Scientist: The target is a DUF4157 domain-containing protein from Cyanobacteriota: MPLVRSLRQAGYTVLFAKPPVQGAYGATNARKKMVWLAPITVELGIARQALIHEAVHAAQGCPKGKLTTIGWSYGLLPVVEREMKGVLYRNYPHAKHDVEREAFMMQGHPKAFELIAAALKQRCR

The starting nanobody, numbered sequentially like the target, is: QVQLVETGGGLVQPGGSLRLSCAASGFTFSNYIFGWARQVPGKGLEWVSYINLNDKAFYQDSVKGRFTISRDNAKSTVYLQMNSLKPEDTAVYYCATRNGFLVGSRPVYSWGQGTQVTVSS

The two are predicted to dock like this:
Amino acid sequence: MPLVRSLRQAGYTVLFAKPPVQGAYGATNARKKMVWLAPITVELGIARQALIHEAVHAAQGCPKGKLTTIGWSYGLLPVVEREMKGVLYRNYPHAKHDVEREAFMMQGHPKAFELIAAALKQRCR
Amino acid sequence: QVQLVETGGGLVQPGGSLRLSCAASGFTFSNYIFGWARQVPGKGLEWVSYINLNDKAFYQDSVKGRFTISRDNAKSTVYLQMNSLKPEDTAVYYCATRNGFLVGSRPVYSWGQGTQVTVSS
């Protein structure tokens, strides 16, 4: 899977295992350069979206381990924008929304893998 | 706002059948994963069945072969067909859903109010 290769080339260990946070679908520890993807995501049919979400955080955490925005800007369909805003409001009340928004935004982008790979290559040198 | 309303519960004799319905509103139905859970009296909540975005269904071992989950995107409704019902199937049944297209690091489910199923002579 090309995104996993891009993560590894950027120095990340990618684990297909339960994340350290109970019940999570995925996790990124940018300081330790570790990414988890829970096996249940395959059964649920959400493995691609979960991996994209964590890979964006992996890129955001380069080079120093603190998550900062990549700076992507593109238009979303109004229905997708409303869904994303609802998820951010309900599920991420204490998080930096600009950081989380980028991870959700890429899940529907036709060039998500290319954009994330480029961000990893540029930021994780 | 995600809203789920269950109907179709009731009293049925052992060996009988019921079909539960879960009407969904407030979201794009086809983008969501759905499941059924039940609360057995005096016990905790347990998952019964779920259906993923590709319409693949999964079942708890105790209901496999007797229960069928399905969904109708045109009616924004999820069904649980329950056949060969046993007294141990007596529970409050809850419909649950989550976004299958916008996936975060943690699961977040929305739940219905539940419908009672009682299997008794």

Colleague: All structures and binding effects here are computational predictions, not measurements.

Scientist: Should I avoid a nanobody mutant with I to Y at position 33, F to N at 101 and L to F at 102?

Colleague: Yes, predicted binding drops, and no reliable complex emerges. I33 in CDR1 rested against target L44. In CDR3, F101 only grazed the target, while L102 nestled against its E83, M84 and F104. Larger rings at 33 and 102 may fit poorly, but the effects can't be separated.

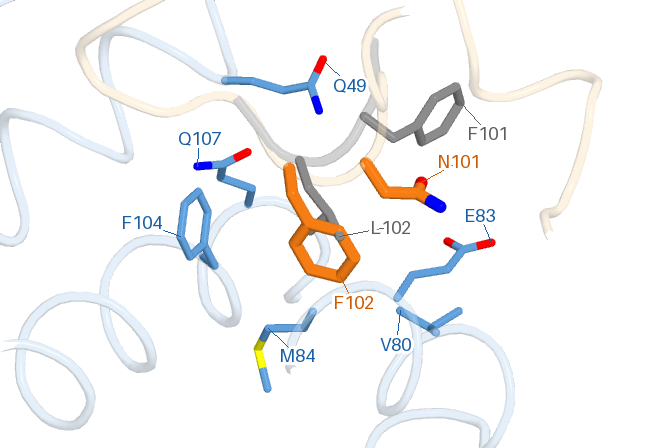
L to F at 102 and F to N at 101 near target E83, M84 and F104, with old side chains gray, new ones orange and target residues blue. The close-ups each come from a single predicted structure, whose polar contacts are dashed; the description keeps to bonds found in a majority of the models.

Scientist: How would V to K at position 108 change the interaction?

Colleague: It is predicted to strengthen it, giving a new best design so far. Both residues at this CDR3 position lie against target N91. Lysine's flexible, polar-tipped chain may suit that polar neighbor, though the contacts show no clear reason.

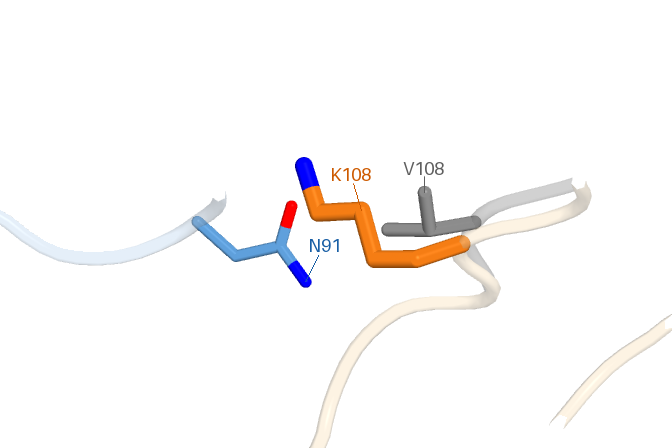
V to K at 108 beside target N91.

Scientist: Keeping K108, do T to D at position 28, Y to I at 50 and S to G at 105 make a better binder?

Colleague: No, a far worse one in the prediction, with no dependable pose. T28 in CDR1 was peripheral, but Y50 in CDR2 hydrogen-bonded to target E43, and S105 in CDR3 to target E54. Removing both hydroxyls plausibly costs those bonds.

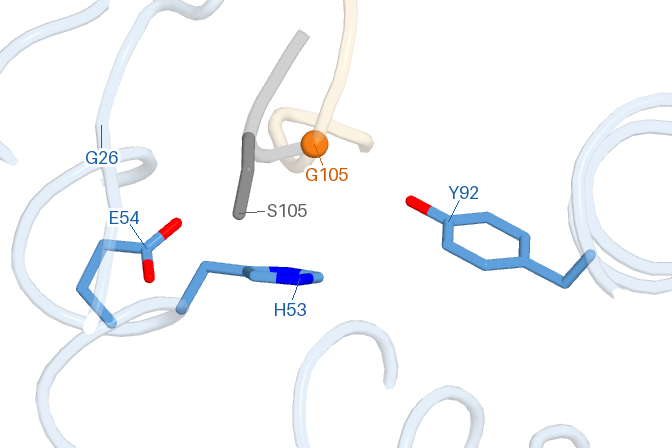
S to G at 105 near target G26, H53 and E54.

Scientist: True or false: the mutant with N to W at position 52, G to Y at 100 and P to V at 107 binds less tightly than the best design so far.

Colleague: True, it is predicted to bind far less tightly, and its placement is uncertain. N52 sat against target L44, G100's backbone bonded to target Q49, and P107 lay along target G23 to Y25. Added bulk or the loss of proline's rigidity could be responsible.

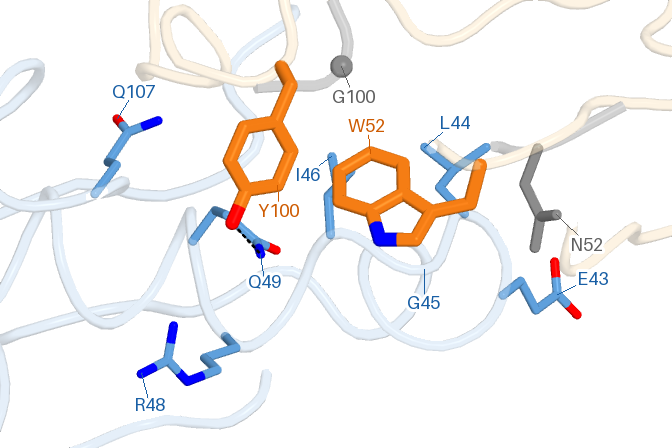
N to W at 52 and G to Y at 100 near target L44 and Q49.

Scientist: Would I regret ordering Y to N at position 50, G to Y at 100 and F to L at 101?

Colleague: No, predicted binding improves, and all three carry forward. N50 bonds to the backbone of target E43 and still touches L44. Y100 keeps the backbone bond to target Q49 and adds packing there, while L101 only brushes the target where F101 had leaned on V80 and E83. Binder W47 gains contact with target L44, although binder R98 and Y109 lose their bonds to target Y25. No single substitution can claim the gain.

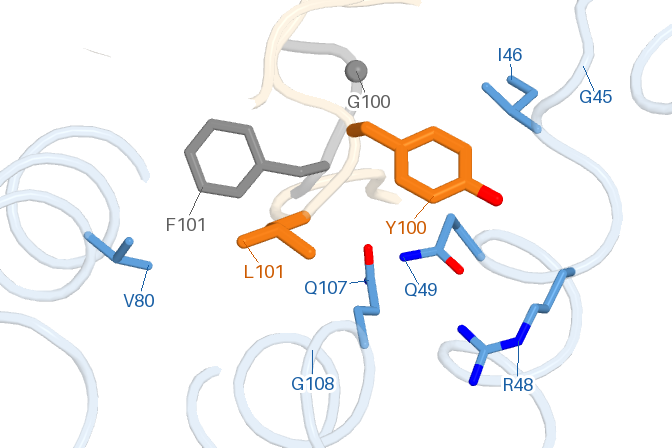
G to Y at 100 and F to L at 101 near target Q49 and V80.

Scientist: Tell me plainly whether Y to R at position 32, R to S at 106 and P to L at 107 help or harm.

Colleague: They harm predicted binding severely, leaving no trustworthy pose. Y32 in CDR1 bonded to and rested on target E83, R106 skimmed target Y25, and P107 sat against G23 and Y25. Arginine might seem a natural partner for glutamate, but it cannot copy a ring's shape, and the lost proline is another suspect.

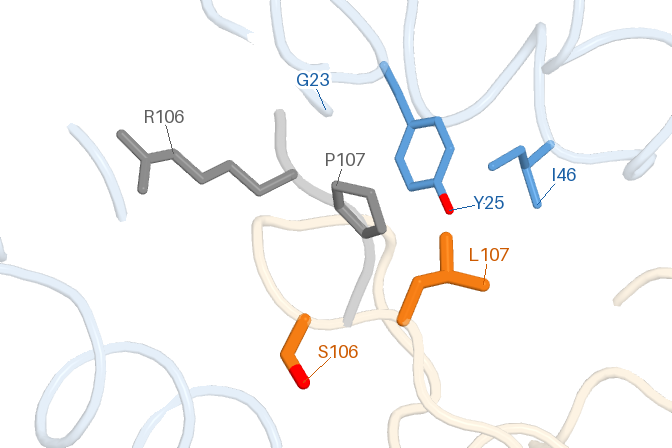
P to L at 107 and R to S at 106 near target G23 and Y25.

Scientist: Should S to E at position 105 be avoided?

Colleague: Yes, predicted binding drops steeply, with no convincing complex. S105 paired backbone to backbone with target Y25 and hydrogen-bonded to E54. Glutamate probably crowds this spot and sets one negative charge against another.

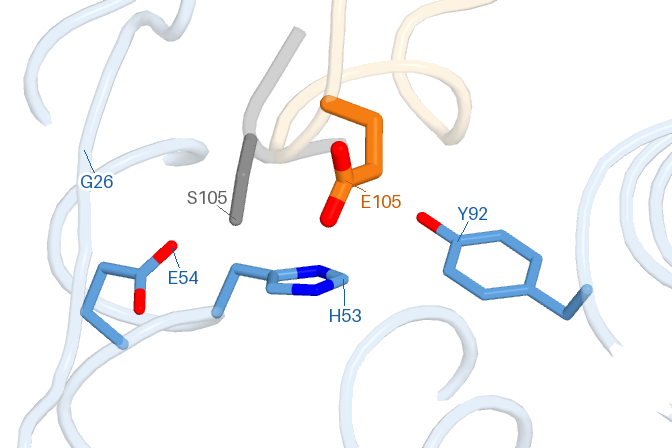
S to E at 105 near target H53 and E54.

Scientist: How would Y to L at position 100 change the interaction?

Colleague: It is expected to weaken it greatly, and the pose becomes unreliable. Branched leucine may fit against target Q49 less well than a flat ring. Simple loss of packing seems insufficient, since earlier designs docked with glycine here.

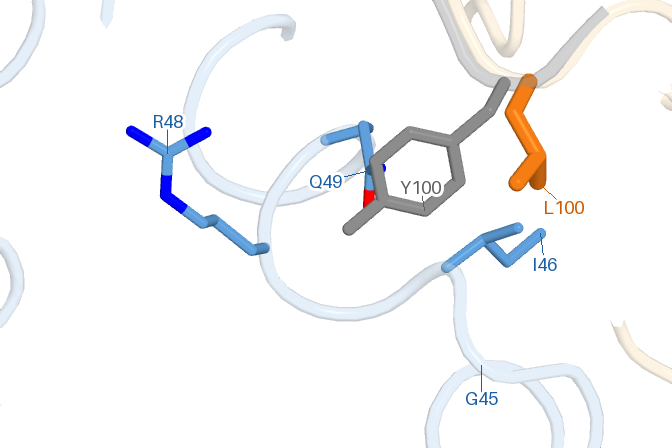
Y to L at 100 near target R48 and Q49.

Scientist: Does N to K at position 50 make a better binder?

Colleague: No, a much worse one by prediction, with no secure placement. N50 bonded to target E43's backbone and touched L44. Tyrosine and asparagine both managed a hydrogen bond here, so lysine's charge may be poorly accommodated beside L44, despite the nearby glutamate.

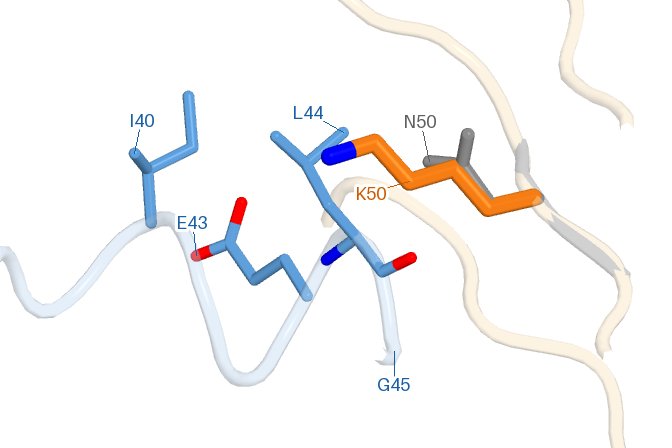
N to K at 50, laid onto the earlier design's pose, near target E43 and L44.

Scientist: True or false: the mutant with Y to G at position 100 binds less tightly than the best design so far.

Colleague: True, it is predicted to bind less tightly. Glycine barely reaches target Q49, and binder L101 takes over the backbone bond. Binder Y32 also loses its bond to target E83. This isolated reversal suggests the tyrosine contributes, perhaps by steadying the loop as well as packing.

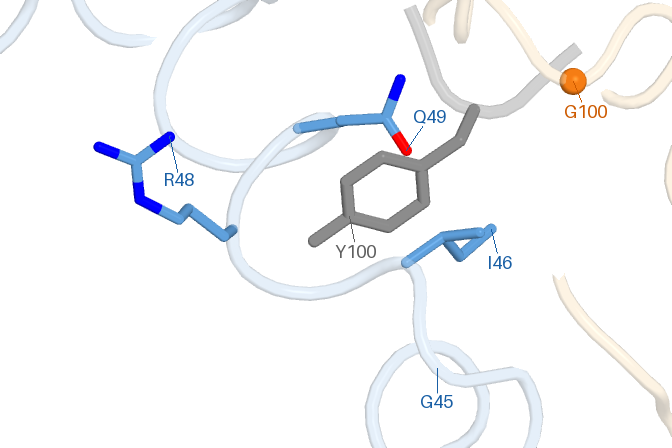
Y to G at 100 near target I46 and Q49.

Scientist: Would I regret ordering L to Y at position 101, V to L at 103 and P to W at 107?

Colleague: Probably, as predicted binding gets worse. Y101 settles against target G108, but L103 loses valine's packing with target A50 and its backbone bond to H53. W107 scarcely meets target Y25, where proline sat closely. New CDR2 bonds to the target backbone at L44 and G45 apparently don't compensate.

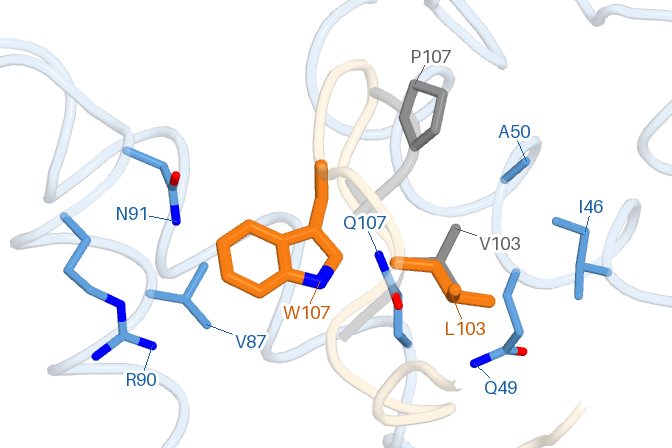
V to L at 103 and P to W at 107 near target I46, A50 and N91.

Scientist: Tell me plainly whether F to Y at position 58, Y to K at 100 and Y to R at 109 help or harm.

Colleague: They do great harm in the prediction, and no clear pose remains. F58 in CDR2 lay against target V42, E43 and G45, Y100 against Q49, and Y109 in CDR3 against Y25. Trading two rings for positive charges may matter most, but none is isolated here.

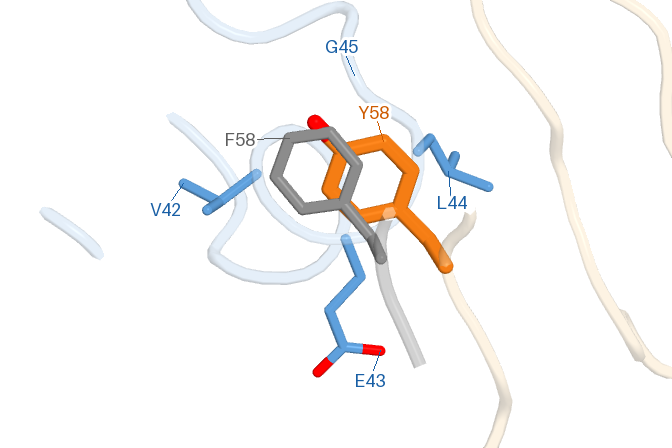
F to Y at 58 near target V42, E43 and G45.

Scientist: Should I avoid Y to W at position 100, V to G at 103 and G to A at 104?

Colleague: Yes, predicted binding falls sharply, without a credible complex. Glycine removes the side chain that V103 pressed against target I46, Q49 and A50. Tryptophan may also be too large, and even alanine could strain the loop at 104, where glycine only grazed the target.

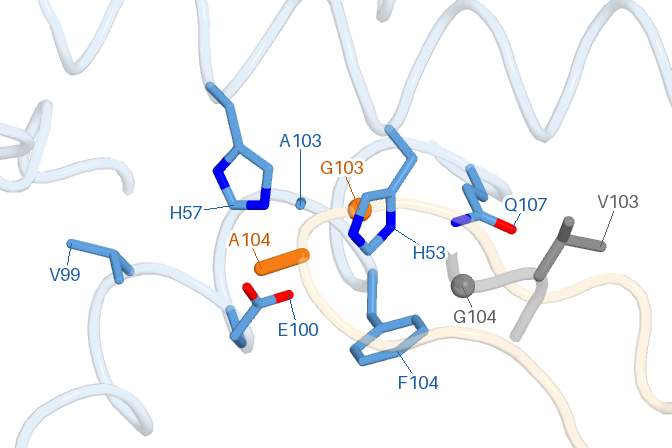
V to G at 103 and G to A at 104, laid onto the earlier design's pose, near target H53, F104 and Q107.

Scientist: How would R to I at position 98 change the interaction?

Colleague: It is predicted to strengthen it greatly, so this becomes the best design so far. Direct contact explains little: arginine brushed target Y25, and isoleucine merely brushes I46. However, binder L101 now rests on target V80 and L102 gains a backbone bond to Q107, while binder F58 loses some packing. An uncharged residue at CDR3's base may seat the loop better.

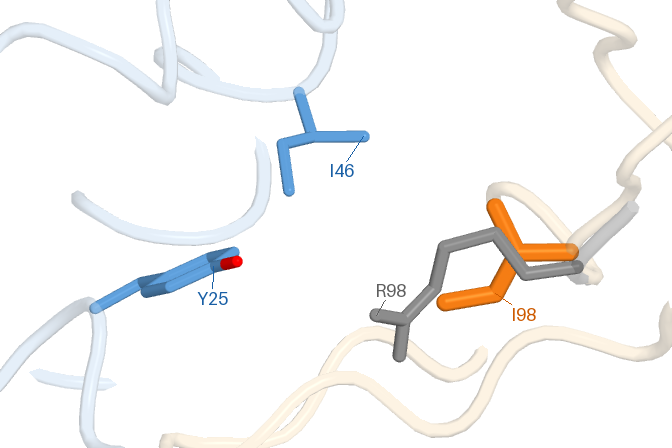
R to I at 98 near target Y25 and I46.

Scientist: With I98 in place, does Y to R at position 109 make a better binder?

Colleague: No, a far worse one computationally. Tyrosine lightly touched target L44 and I46, whereas arginine makes no lasting contact. Despite some gains elsewhere, binder R106 loses its hold on target Q22 and A24, and P107 on I46. The ring may support the loop's shape.

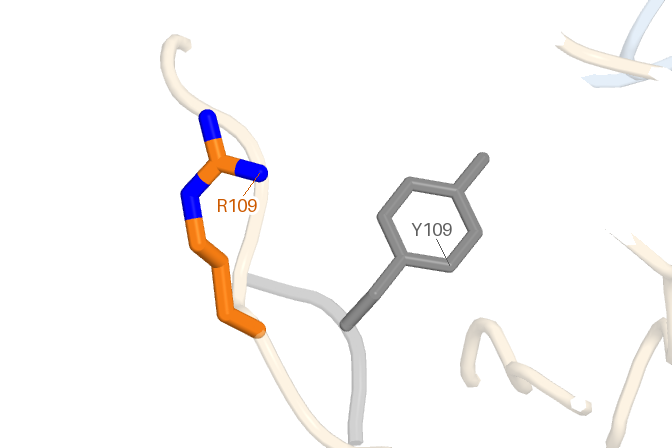
Y to R at 109, with the old binder laid onto the new pose and no target residue close enough to draw.

Scientist: Which design is best overall?

Colleague: The one carrying N50, I98, Y100, L101 and K108, with a confidently modelled interface and far better predicted binding than the start: QVQLVETGGGLVQPGGSLRLSCAASGFTFSNYIFGWARQVPGKGLEWVSNINLNDKAFYQDSVKGRFTISRDNAKSTVYLQMNSLKPEDTAVYYCATINYLLVGSRPKYSWGQGTQVTVSS

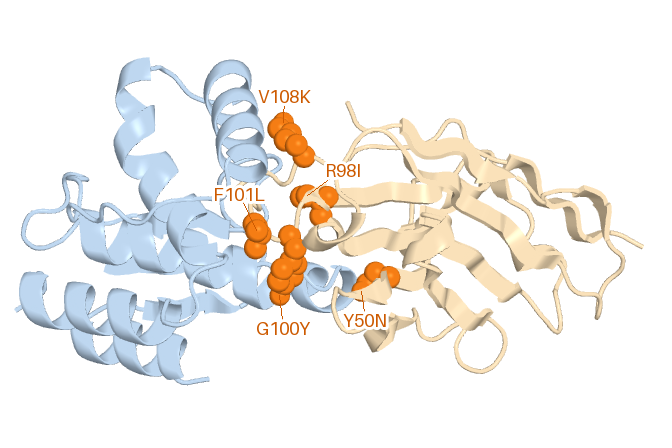
The final complex, target pale blue and binder pale orange, with side chains that differ from the start as orange spheres.

Scientist: What does this target want from a binder?

Colleague: The predictions favor a closely fitted CDR3. That means a tyrosine ring at 100 against target Q49, aliphatic L101, L102 and V103 against target V80, M84 and I46, and a small hydroxyl at 105 for target E54. Backbone bonds to target Y25, G26, H53 and Q107 secure the loop. Around it, binder Y32 and N99 hydrogen-bond to target E83, W47 and N50 cover target L44, and K108 meets target N91. Uncharged I98 and aromatic Y109 appear to support the arrangement.

The predictions disfavor lysine at 50, arginine at 98 or 109, leucine or glycine at 100, and glutamate at 105. Keeping V103 and P107 also looks prudent, though they are only ever replaced alongside other substitutions.